# Tuning a minibinder against Pantoea DNA polymerase III subunit chi

Target, subunit chi: MKIATFYTMTPQYVSDNDLNNIEVLVCYIVKKYWYKGKNILIYCENIYQAIRIDEMLWQKPLNAFIPHSLIGENITCKVPIEIAWLKTKINSSSYDVLINLVVGIINIASNFNEIVDFVPYKEHLKKLARIRYKEYRKIGFKLNITKFSN

Starting binder, 82 residues: MSEEERAFLRRAYRQALLVAFQELARAAKELRRRGGREAAEELRRIYEEYYPYAEQLADLLEYSEEQKQAILDSLRRTAFGR

Backbone model:
Amino acid sequence: MKIATFYTMTPQYVSDNDLNNIEVLVCYIVKKYWYKGKNILIYCENIYQAIRIDEMLWQKPLNAFIPHSLIGENITCKVPIEIAWLKTKINSSSYDVLINLVVGIINIASNFNEIVDFVPYKEHLKKLARIRYKEYRKIGFKLNITKFSN
Amino acid sequence: MSEEERAFLRRAYRQALLVAFQELARAAKELRRRGGREAAEELRRIYEEYYPYAEQLADLLEYSEEQKQAILDSLRRTAFGR
Repeated sequence: MKIATFYTMTPQYVSDNDLNNIEVLVCYIVKKYWYKGKNILIYCENIYQAIRIDEMLWQKPLNAFIPHSLIGENITCKVPIEIAWLKTKINSSSYDVLINLVVGIINIASNFNEIVDFVPYKEHLKKLARIRYKEYRKIGFKLNITKFSN
Repeated sequence: MSEEERAFLRRAYRQALLVAFQELARAAKELRRRGGREAAEELRRIYEEYYPYAEQLADLLEYSEEQKQAILDSLRRTAFGR
């Protein structure tokens, strides 16, 4: 069964961490799925976003260290979390979960059984999220919408 | 130490830490698949070898005690799934 979960962003302030920042929130969602034994691909709009998340995962979440690397930053062994960006060649069979940060429709979505996506606060980005939501439904995903807790 | 040297060492220590996790994960996957008491004992010996190495790397990376414990907890999860 294919599942796509959209996390809604809220305009709230958190002194200990900035969960209003989608890239920070990704780090905490990665912990949740890694603890479930999932291999994760984080799919970014561009390499600059990928590098920001790669660096952020060295520091966040504060209560967990999660082994990660940029895709193609290679050694002979695989880490459970890899970070890629648009136009990167993806072997989707290597991953259990796609965490999507690309704003448009993504061609690789149908190759995954579980997708995590986001509904941003800004209205124009919400419209793009609705388009992705409809595309996931069209290609057979069961959709969930929720807020991240904790 | 220069900022350039500090950045180089940080990258090197980070890479070493990732290699340690990768090698432990590879060993854990194979030994859990094999199963049995001897495989479990071998996995524990390998984990015990990587533990002080990861601890030293966490110190060299200047992590807080809380972050160092998080690294060591993650190492345990990599080896044993908990």

The target site includes helical residues W34, Y35, E55, W58 and Q59, and loop residues around F65, P67 and C77. The binder faces it with helices 1 and 3 and the loop carrying its own Y63. All structures and binding outcomes here are computed rather than measured.

Each variant is made from the best design so far, called the parent, and compared with it. Below, residues belong to the binder unless identified as the target's.

## 1. R14M/S74I

Problem: How does the design respond to R14M in helix 1 and S74I in helix 3?

Solution: The variant ranks far lower, so the parent stays. R14 formed a salt bridge with target E55 and lay against target W58, while S74 met target W34 and F65. No reliable pose emerges, so the lost charge and added bulk are only possible causes.

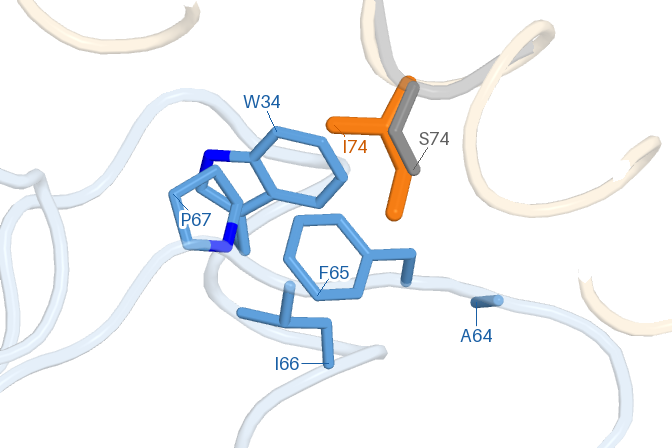
S74I near target W34 and F65, with the old side chain gray, the new one orange and target residues blue. Only one of the repeated predictions is pictured each time, with dashes for its possible hydrogen bonds; the discussion ignores those that don't recur across predictions.

## 2. F21H/R77S

Problem: What follows from F21H in helix 1 and R77S in helix 3?

Solution: The calculation strongly disfavors the pair and cannot place the binder with confidence. F21 covered target F65 and P67, and R77 reached target W34 and Y35. Histidine is more polar and serine much shorter, so either may cover these rings poorly.

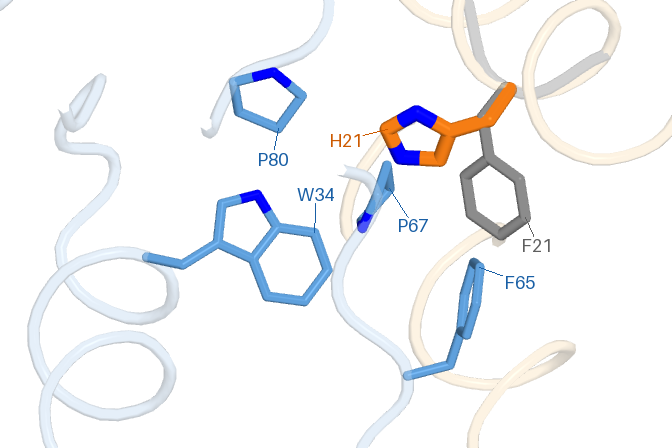
F21H beside target F65 and P67.

## 3. Q22D/S74A

Problem: How do Q22D in helix 1 and S74A in helix 3 fare?

Solution: They come out ahead in the prediction, and both carry forward. Position 22 keeps target C77 and trades target V79 for target K78, hydrogen-bonding to its backbone. The negative charge may also suit that lysine. A74 gives up serine's hydrogen bond to the target F65 backbone but still fits against target W34 and F65. Elsewhere, Q15 gains a hydrogen bond to target T76, and E66 meets target L62. Neither replacement can be credited alone.

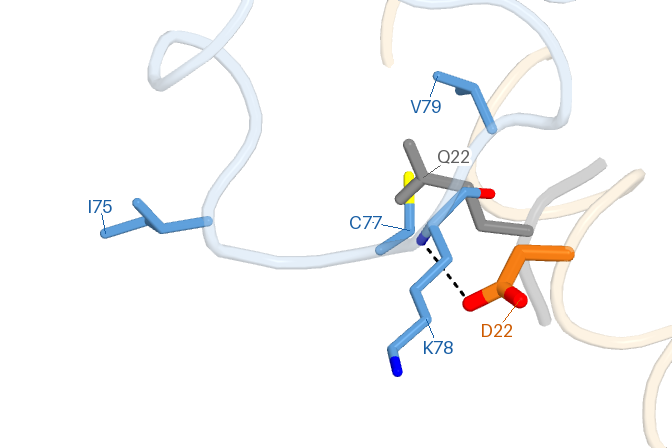
Q22D with target C77, K78 and V79.

## 4. D22F/R77K

Problem: What happens with a ring at 22 and lysine at 77, D22F/R77K?

Solution: This variant falls far behind in the prediction. F22 still touches target C77 and K78, but its ring cannot make aspartate's hydrogen bond, a plausible cost. K77 keeps target Y35 and adds target W34, so its contacts reveal no obvious penalty.

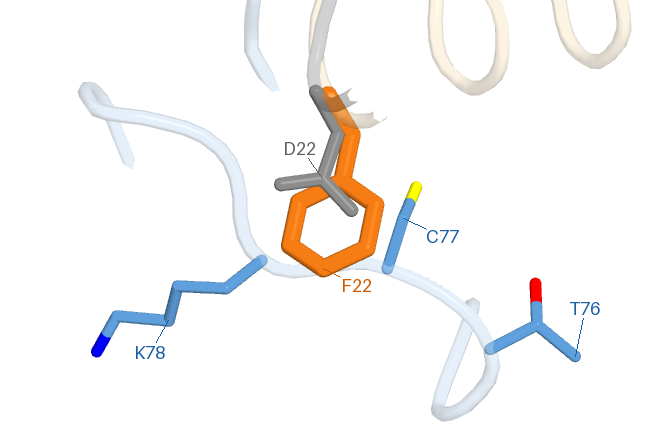
D22F next to target C77 and K78.

## 5. V19A/I71E

Problem: Where do V19A in helix 1 and I71E in helix 3 rank?

Solution: They rank far lower, with no dependable pose. V19 rested on target C77 and I71 on target F65. Burying glutamate against a phenyl ring is probably costly, though trimming valine could also matter.

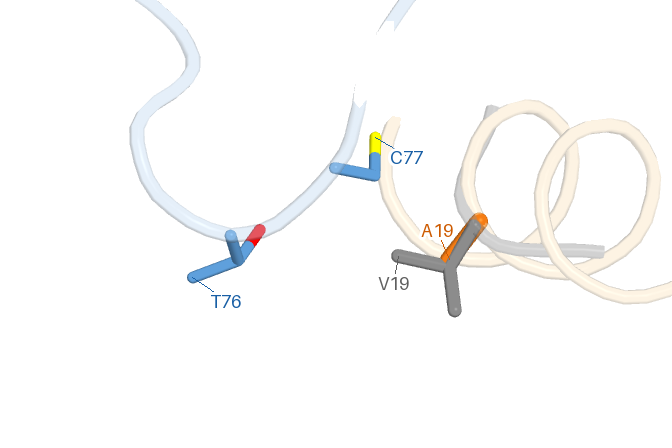
V19A near target T76 and C77.

## 6. Y63N/Q67A

Problem: What is the effect of Y63N in the loop and Q67A in helix 3?

Solution: The pair is heavily disfavored by the calculation. Y63 hydrogen-bonded to the target W58 backbone, and Q67 to target Q59. Now N63 has no lasting partner, and A67 only grazes the target's N63. The shorter side chains seem to lack reach, and a new salt bridge from R11 to target E73 does not compensate.

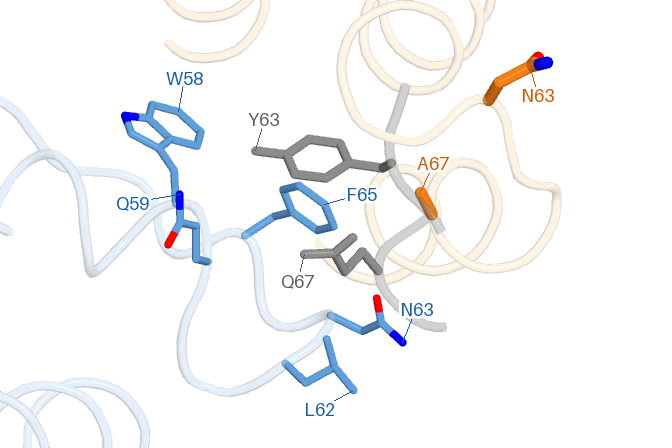
Y63N and Q67A with target W58, Q59 and L62.

## 7. R10K/A70N

Problem: How do R10K in helix 1 and A70N in helix 3 compare with the parent?

Solution: The variant ranks higher and becomes the parent. Like alanine, N70 touches target N63 and A64, but it also reaches target F65 and hydrogen-bonds to the target L62 backbone. E66 and Q67 lose their packing against target L62. K10 merely brushes target E55, where R10 had no stable contact. An amide suits exposed loop backbone, making N70 the likelier contributor, although it is not tested alone.

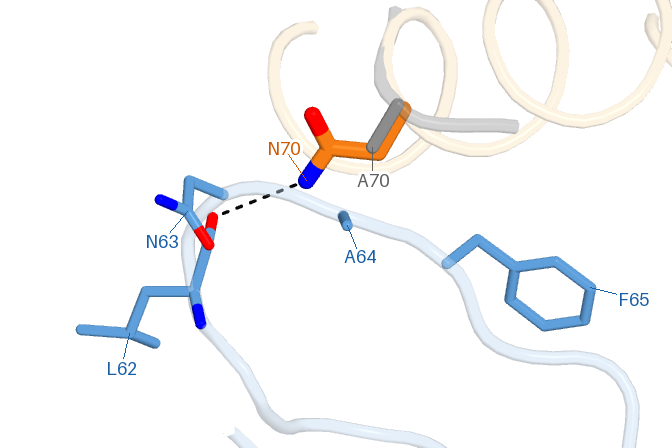
A70N beside target L62, N63, A64 and F65.

## 8. A39E/Y63F

Problem: What comes of A39E in helix 2 and Y63F in the loop?

Solution: The prediction is about level, and the parent is retained. Position 39 has no persistent target contact either way. F63 loses the hydroxyl's bond to the target W58 backbone but lies against that residue, suggesting that ring packing can stand in for the bond.

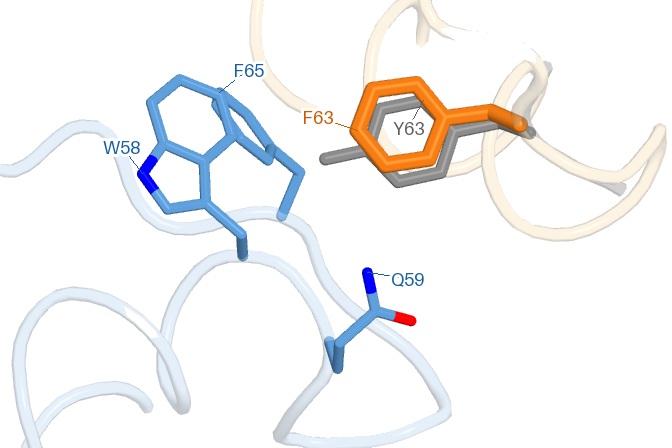
Y63F with target W58 and Q59.

## 9. L17I/Q67T

Problem: How do two beta-branched replacements fare, L17I in helix 1 and Q67T in helix 3?

Solution: They come out far behind in the prediction. I17 loses leucine's contact with target F65, and T67 skims target W58 and Q59 without glutamine's hydrogen bond. Y63 and N70 also lose their bonds to the target backbone, although L61 and Y63 gain packing. Side-chain shape and reach may both matter.

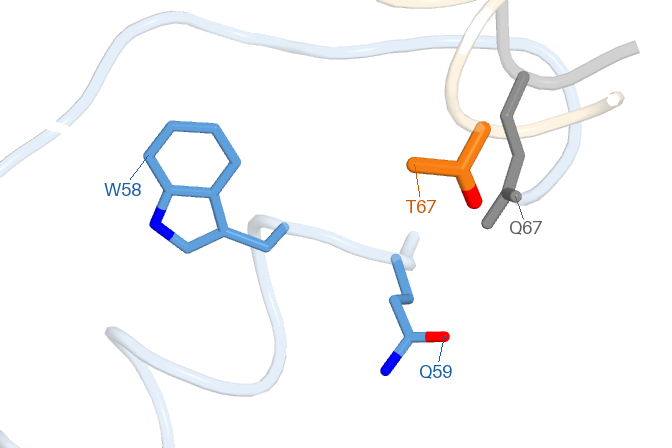
Q67T near target W58 and Q59.

## 10. E66D/R77E

Problem: What do E66D and R77E do in helix 3?

Solution: The calculation strongly disfavors them, and the pose is uncertain. E66 hardly met target L62, whereas R77 lay along target Y35. Arginine often pairs well with aromatic rings, so the charge reversal is the likelier cause.

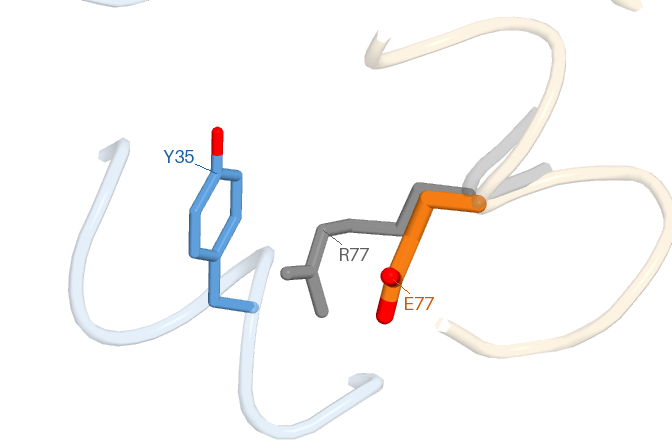
R77E beside target Y35.

## 11. L17K/F21E

Problem: What happens when L17K/F21E adds two charges to helix 1?

Solution: The variant ranks far below the parent and has no trustworthy placement. Both original residues contacted target F65, and F21 also covered target P67. Charged groups would presumably shed water on this nonpolar patch for little return.

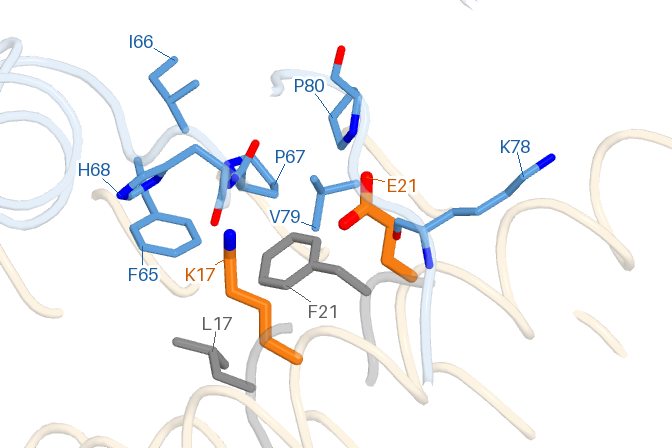
L17K and F21E with target F65 and P67.

## 12. L18R/F21P

Problem: How does the design respond to L18R/F21P in helix 1?

Solution: It lands far behind in the prediction, without a convincing pose. L18 nestled among target W58, P67 and V79, a poor setting for a charge. Proline removes the ring that covered target F65 and may also distort the helix.

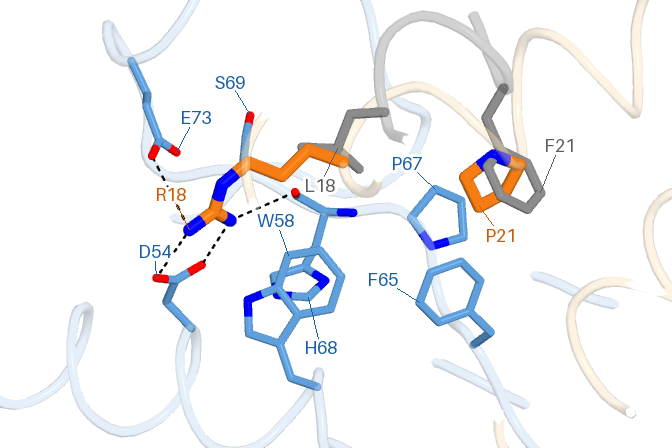
L18R and F21P near target W58, F65 and P67.

## 13. L17Y/A74M

Problem: Where does a variant with two larger side chains, L17Y/A74M, rank?

Solution: It ranks much lower. L17 and A74 both packed against target F65. Y17 instead bonds to that residue's backbone and meets target W58, while M74 contacts target W34 and A64. F21 loses target F65 too. Despite new contacts from Q67 and N70, the bulk appears to disturb the fit around this ring.

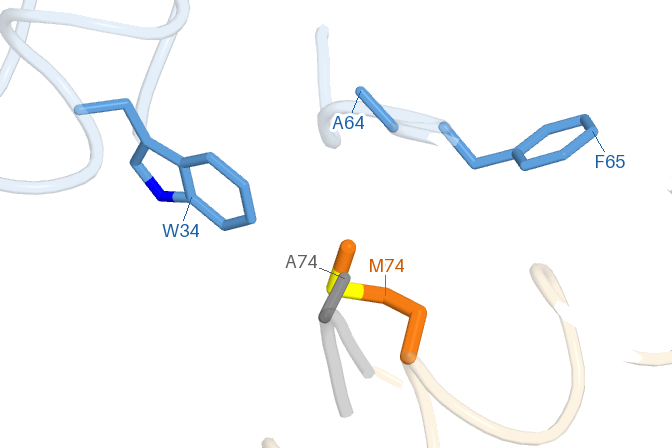
A74M with target W34, A64 and F65.

## 14. R14L/R77K

Problem: What follows from replacing two arginines, R14L/R77K?

Solution: The variant is sharply disfavored by the calculation, and the pose shifts. L14 touches target W58, F65, I66 and P67 but cannot form the salt bridge to target E55. Position 77 moves from target Y35 to target K78, and Y63 and Q67 lose their hydrogen bonds. One or both arginines may help orient the binder.

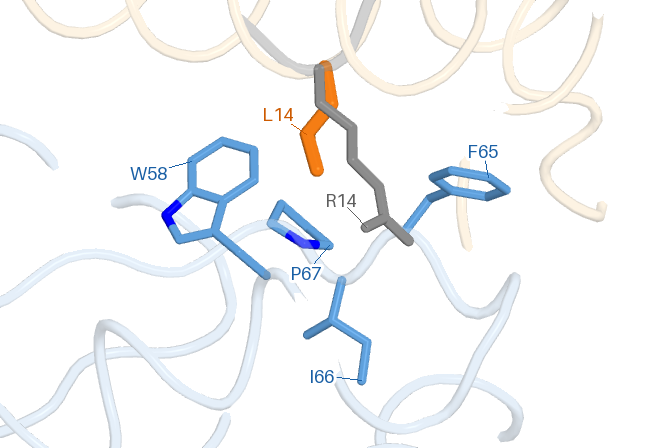
R14L among target W58, F65, I66 and P67.

## 15. V19R/N70M

Problem: How do V19R in helix 1 and N70M in helix 3 perform?

Solution: They rank far lower. Position 19 exchanges packing against target C77 for a hydrogen bond to target T76, which Q15 loses. M70 touches target P61, N63 and A64 but gives up target F65 and the bond to the target L62 backbone. The new contacts seem poor substitutes for the old.

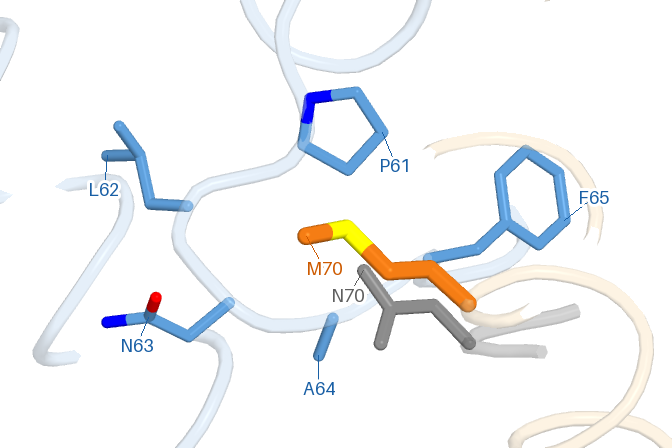
N70M beside target P61, L62, N63 and A64.

## 16. Q15E/L17F

Problem: What is the effect of Q15E/L17F in helix 1?

Solution: The prediction puts this pair far behind. Q15 hydrogen-bonded to target N74 and T76, whereas E15 only grazes the former, perhaps because glutamate lacks the amide donor. F17 leaves target F65 and scarcely reaches target W58, suggesting that hydrophobicity alone is insufficient there.

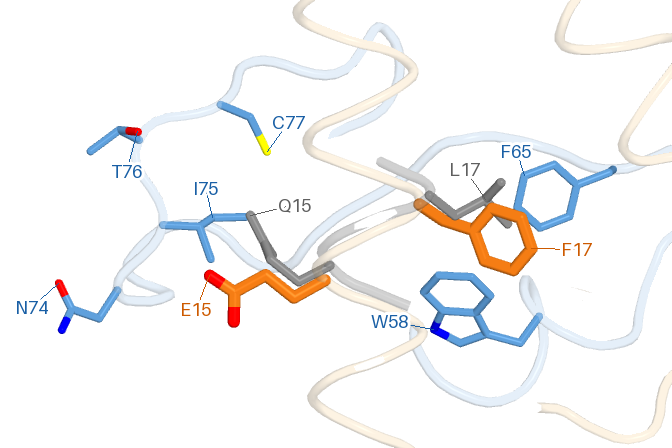
Q15E and L17F with target W58, F65, N74 and T76.

## 17. D22S/Y63K

Problem: What comes of D22S in helix 1 and Y63K in the loop?

Solution: The calculation strongly disfavors the variant. D22 and Y63 bonded to the backbones of target K78 and W58, respectively. Losing the carboxylate or the ring could be responsible, but without a reliable pose the contacts cannot say which.

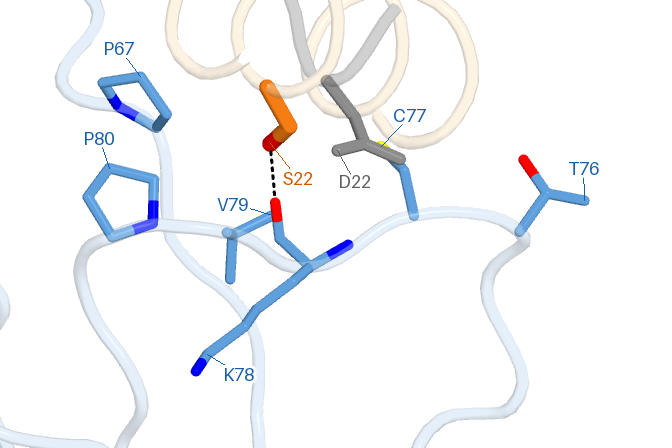
D22S near target C77, K78 and V79.

## The resulting design

The best design is variant 7, which carries R10K/Q22D/A70N/S74A and ranks far higher than the start, with a confidently predicted interface.

Its sequence: MSEEERAFLKRAYRQALLVAFDELARAAKELRRRGGREAAEELRRIYEEYYPYAEQLADLLEYSEEQKQNILDALRRTAFGR

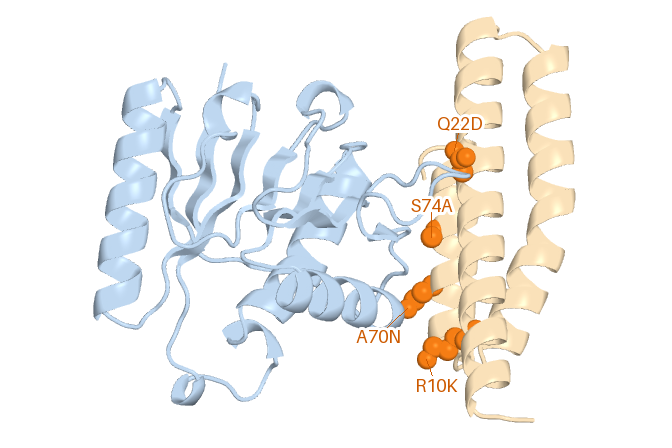
The final complex, with the target pale blue, the binder pale orange and side chains that differ from the start as orange spheres.

## What this target wants from a binder

Because replacements came in pairs, preferences at single positions are inferences. The predictions favor a closely fitted nonpolar center: L17, F21 and I71 around target F65, L18 against target W58, P67 and V79, and V19 on target C77. A small residue such as alanine at 74 suits target W34 and F65.

Around that center, they favor polar side chains with suitable reach. R14 pairs with target E55, Q15 with target N74 and T76, and Q67 with target Q59. D22 and N70 bond to the backbones of target K78 and L62, and R77 lies against target Y35. Position 63 appears to accept either tyrosine or phenylalanine beside target W58.

The predictions argue against charge or proline in the center, reshaping L17, bulk at 74, shortening Q67, and exchanging the polar side chains at 14, 22 or 70 for hydrophobic ones.